The surface this binder covers on a DUF866 domain-containing protein from Leishmaniinae is a stretch of beta strands and adjoining loops, where exposed tyrosines lie among mostly acidic and polar side chains. All structures and binding outcomes here are computed, not measured.

Target sequence: MPVFHAVMSVEESEGVERIVPVKNRAWGLRFECASCNEKSAGMMYVNQTEQHERDGGMHNFVSKCKLCKADITADVLSVPAGTGYYSAVEENPANVIAAFEVRGGRPVELEIDNQWMIVTAGGGLFEDVDLSQEWYDYDERSRATVSVAGVSVDFEKSKKK

Starting binder sequence: NKLEEIERIVEIEEAKLPQLQKMMQRQIRKAIEKYGPEGAAEEIQEIQAKYQAKMEKEIKKAEAQLEAVLQ

The 71-residue minibinder lays its first helix across the target's Y136 and Y138, while its second helix reaches E134 and Y136. Each variant is compared with the current lead, initially this starting design, and every substitution is in the binder.

We begin with K16H and L20M in the first helix. K16 forms a salt bridge with the target's D137, and L20 rests against Y136. The predicted effect is strongly negative. H16 touches D137 and Y138 without the salt bridge, M20 still meets Y136, and the binder's E58 loses hold of that tyrosine. Neither substitution can be blamed individually.

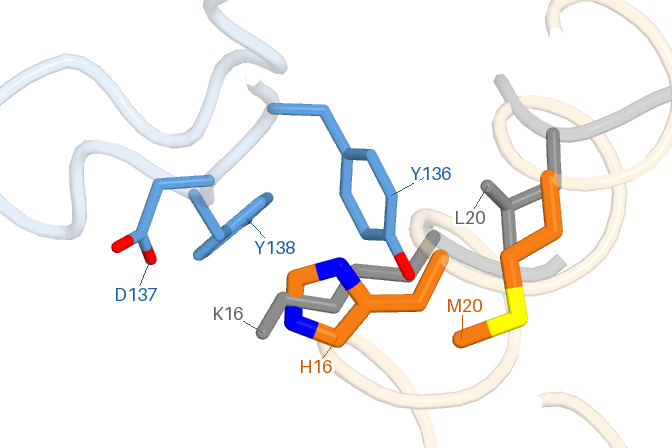
K16H and L20M beside target Y136, D137 and Y138, with old side chains in gray, new ones in orange and target residues in blue. Throughout, dashed lines are the polar contacts of just the one model drawn; the text follows the consensus of the predictions, so the two can differ.

Q27L replaces a first-helix glutamine that hydrogen-bonds to the target's E134. Its predicted effect is negative. Leucine only grazes E134, and probably suits the spot less because it offers the carboxylate no hydrogen bond.

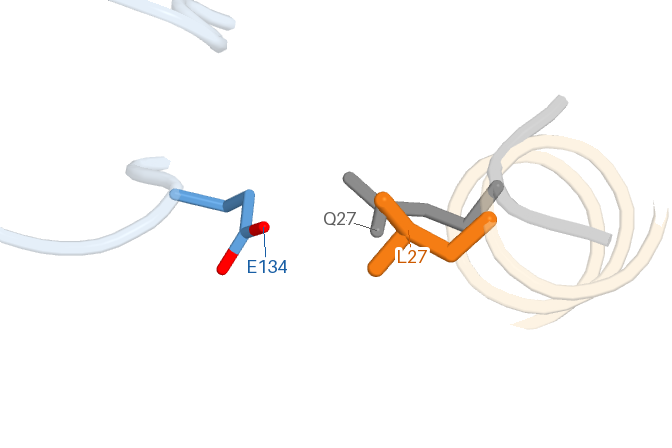
Q27L next to the target's E134.

The binder's I12 nestles against target Y138 and E140, and I12W puts tryptophan there. The predicted effect is heavily negative, with no reliable placement of the binder. The large ring may simply not fit.

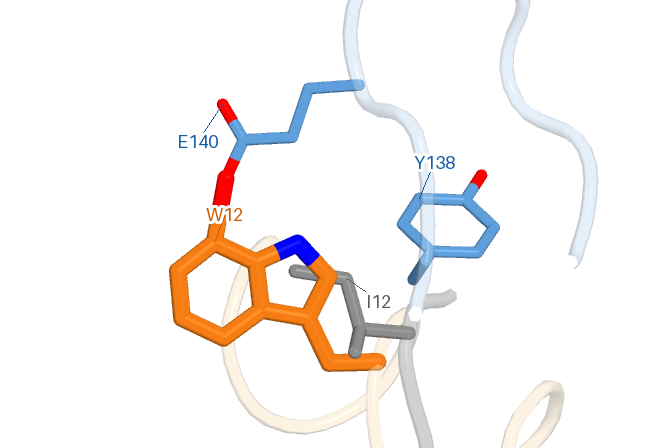
I12W with target Y138 and E140.

Further along that helix, K30H removes a lysine that pairs with the target's E11. This variant comes out negative in the prediction. Histidine hydrogen-bonds to the target's E12 instead, and a mostly neutral ring is presumably a poorer partner for this acidic patch.

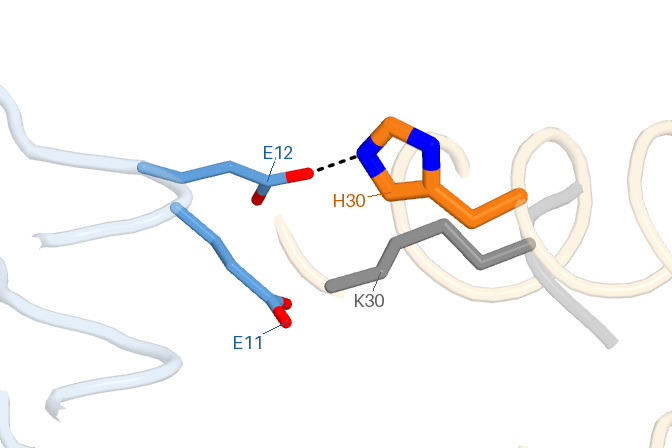
K30H near the target's E11 and E12.

E11M and Q19M arrive together. The binder's own E11 lies against target Y138, hydrogen-bonds to it and forms a salt bridge with R143, while Q19 touches T145 and hydrogen-bonds to the V146 backbone. Their joint predicted effect is negative. M19 spreads over target E14, T145, V146 and S147, and M11 keeps touching Y138, but the polar bonds at both positions vanish. Either change could be responsible.

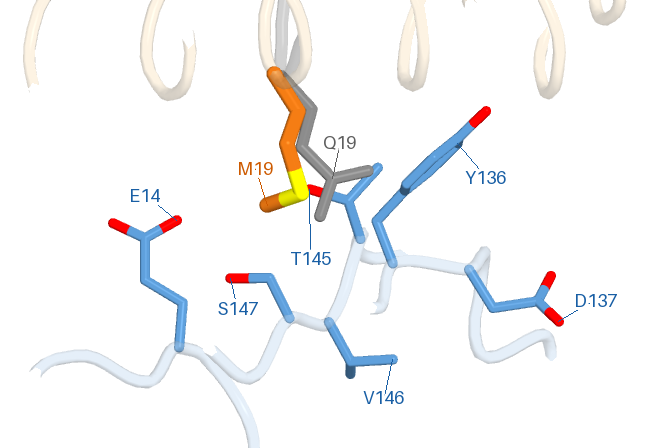
Q19M among target E14, T145, V146 and S147.

Q19A, tried alone, trims the glutamine that meets target T145 and V146. The predicted effect is large and negative. Alanine retains only the T145 contact, suggesting that a methyl group is too small to cover this strand.

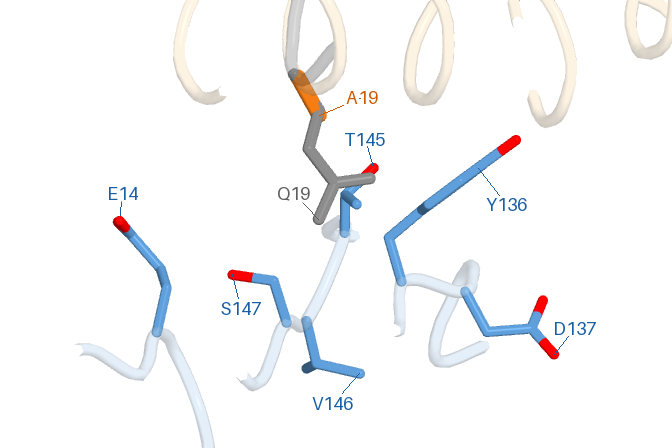
Q19A facing target T145, V146 and S147.

On the second helix, E58V replaces a glutamate that leans on the target's Y136 and hydrogen-bonds to it. The prediction shows a sharply negative effect. Valine hardly reaches the tyrosine, so it may be too short and too nonpolar for the site.

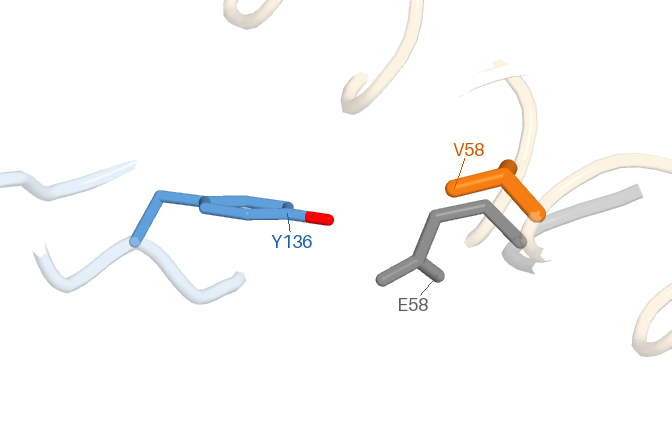
E58V beside the target's Y136.

E11Q and E58Q neutralize the binder glutamates that engage target Y138 and R143, and target Y136, respectively. Again the predicted effect is strongly negative, and no dependable complex emerges. Glutamine is close to glutamate in shape, so charge may matter at one or both positions.

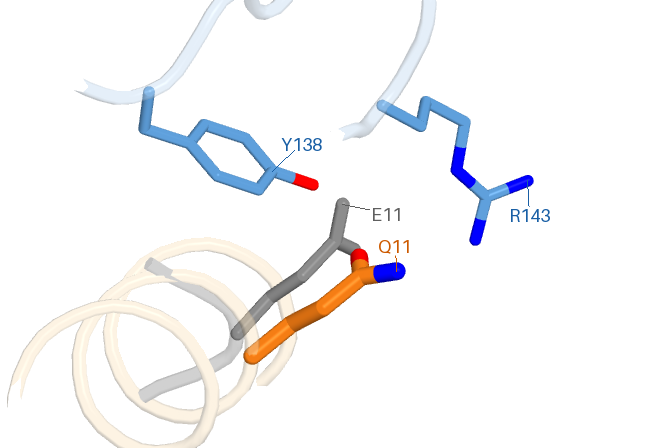
E11Q with target Y138 and R143.

E11P changes only the binder glutamate that bonds to target Y138 and R143. Its predicted effect is severely negative, leaving the binder's position uncertain. Proline cannot form the salt bridge and probably disturbs the helix too.

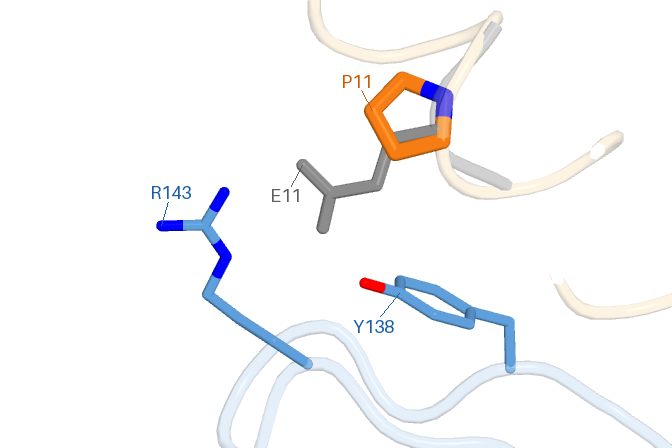
E11P near target Y138 and R143.

R8Y and A15L alter the first helix, where R8 forms a salt bridge with target E140 and A15 sits against Y138. For the pair, the predicted effect is very negative. Y8 hydrogen-bonds to E140 and L15 still touches Y138, but the binder's K16 loses its salt bridge with D137. Lost charge at position 8 and crowding at 15 are both plausible causes.

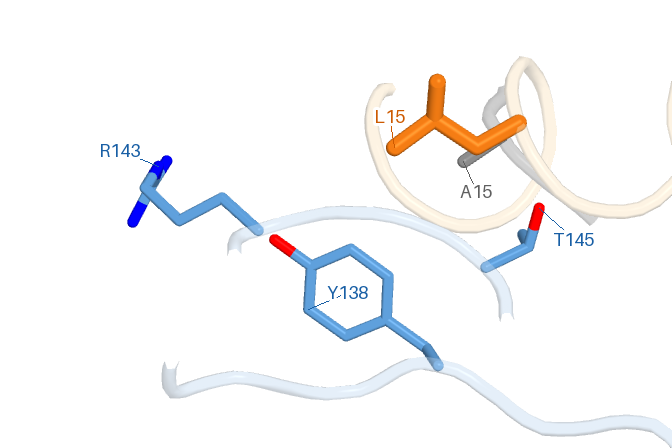
A15L among target Y138, R143 and T145.

L20A shortens the leucine resting on the target's Y136. The predicted effect is essentially neutral, and the current lead stays. Alanine still touches Y136. The binder's E58 lets go of that ring, but its K16 gains contact there and its R26 pairs with target E11 and E134, which may compensate.

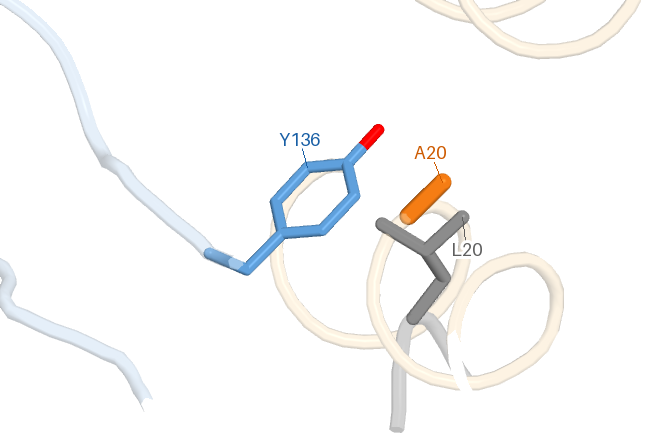
L20A against the target's Y136.

Y51H changes a second-helix tyrosine that only brushes the target's E134. The variant has a negative predicted effect. Histidine makes no lasting contact with the target, and several first-helix contacts shift. So slight an original contact does not explain the loss.

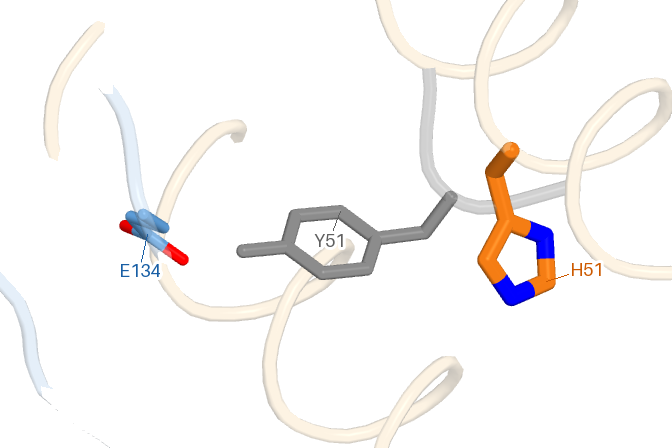
Y51H near the target's E134.

Nearby, K54Y replaces a lysine that scarcely reaches the target's Y136. The predicted effect is positive, and this variant becomes the current lead. The new tyrosine settles against Y136, probably helping by covering an exposed aromatic ring while the other contacts stay in place.

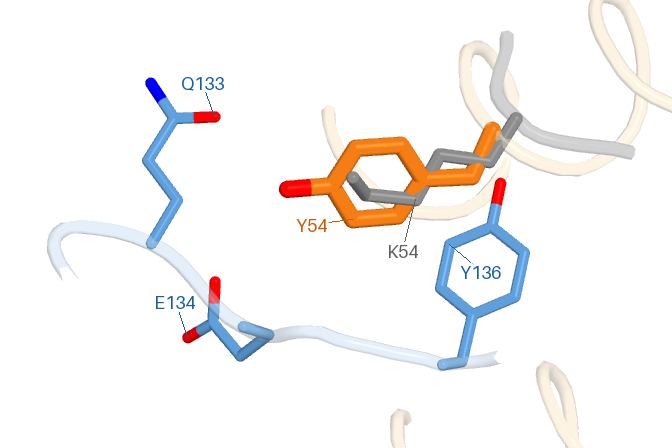
K54Y with target Q133, E134 and Y136.

With Y54 in place, A15G removes the methyl group that touches the target's Y138. The predicted effect is strongly negative. Glycine makes a backbone hydrogen bond to T145 but gives up Y138, and the binder's E11 no longer lies against that ring. Lost packing and a more flexible helix could both contribute.

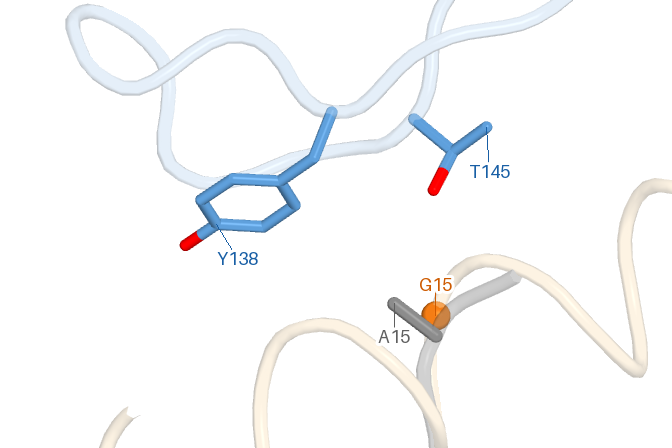
A15G beside target Y138 and T145.

K16I and Q19L replace the lysine paired with target D137 and the glutamine that meets T145 and the V146 backbone. Together they have a positive predicted effect, and both join Y54 in the current lead. I16 contacts Y136, D137 and Y138, while L19 lies on T145 and S147. Nonpolar coverage of the strands apparently outweighs the lost polar bonds, though the credit cannot be divided.

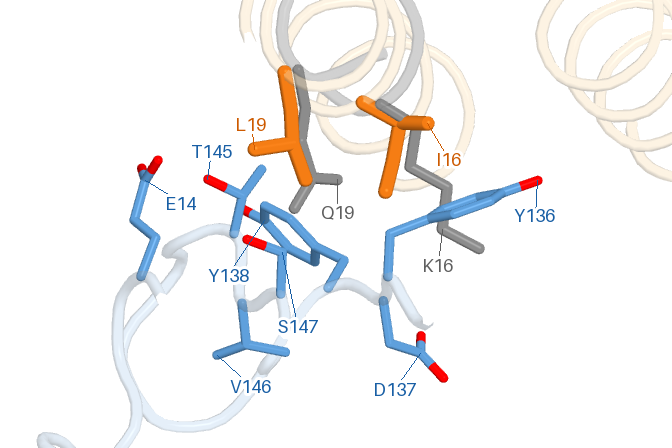
K16I and Q19L over target Y136, D137, Y138, T145 and S147.

On this background, E11Y swaps out the binder glutamate bonded to target Y138 and R143. The predicted effect is negative. Tyrosine touches Y138 and hydrogen-bonds to the R143 backbone, but the salt bridge goes, and the binder's I16 slips off D137 and Y138. Every replacement tried at position 11 lacks the negative charge, which points to the value of pairing with R143.

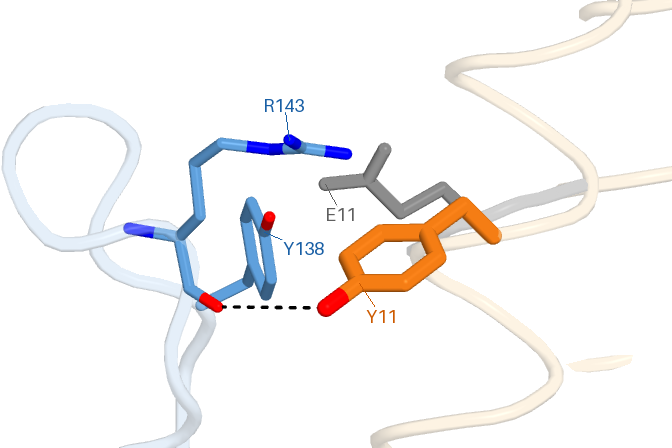
E11Y next to target Y138 and R143.

M23N replaces a first-helix methionine that spans the target's Y136 and S147. Here the predicted effect is negative. Asparagine hydrogen-bonds to E134 instead, and the binder's L19 loses S147. A short polar side chain seems a poor exchange for methionine's nonpolar reach.

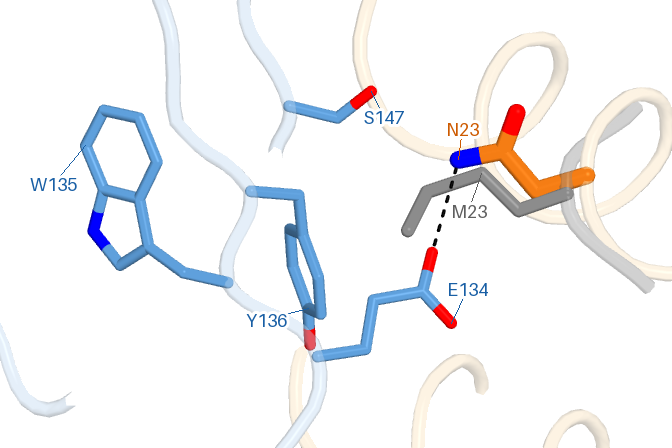
M23N among target E134, Y136 and S147.

The best design overall carries K16I, Q19L and K54Y. It is predicted to be far better than the start, and its interface is modelled with confidence.

Final binder sequence: NKLEEIERIVEIEEAILPLLQKMMQRQIRKAIEKYGPEGAAEEIQEIQAKYQAYMEKEIKKAEAQLEAVLQ

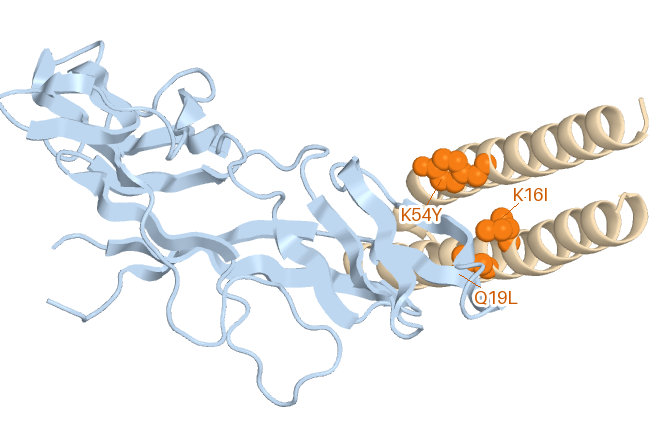
The final complex, with the target in pale blue, the binder in pale orange and side chains that differ from the start as orange spheres.

Against this target, the predictions favor a nonpolar center over Y136, Y138 and the strand carrying T145 and S147. On the binder, that means isoleucine at 12, alanine at 15, isoleucine at 16 together with leucine at 19, methionine at 23 and tyrosine at 54. Position 20 tolerates alanine as well as leucine.

Around that center, they favor keeping polar partners: binder E11 for target R143 and Y138, E58 for Y136, Q27 for E134, and K30 beside the target's E11 and E12. Binder Y51 is also worth keeping. Binder R8 and K50 pair with target E140 and E134, though neither is tested alone. The predictions argue against removing the charge at binder positions 11 and 58, forcing tryptophan into 12, putting glycine at 15 or proline at 11, and shrinking 19 to alanine or 23 to asparagine.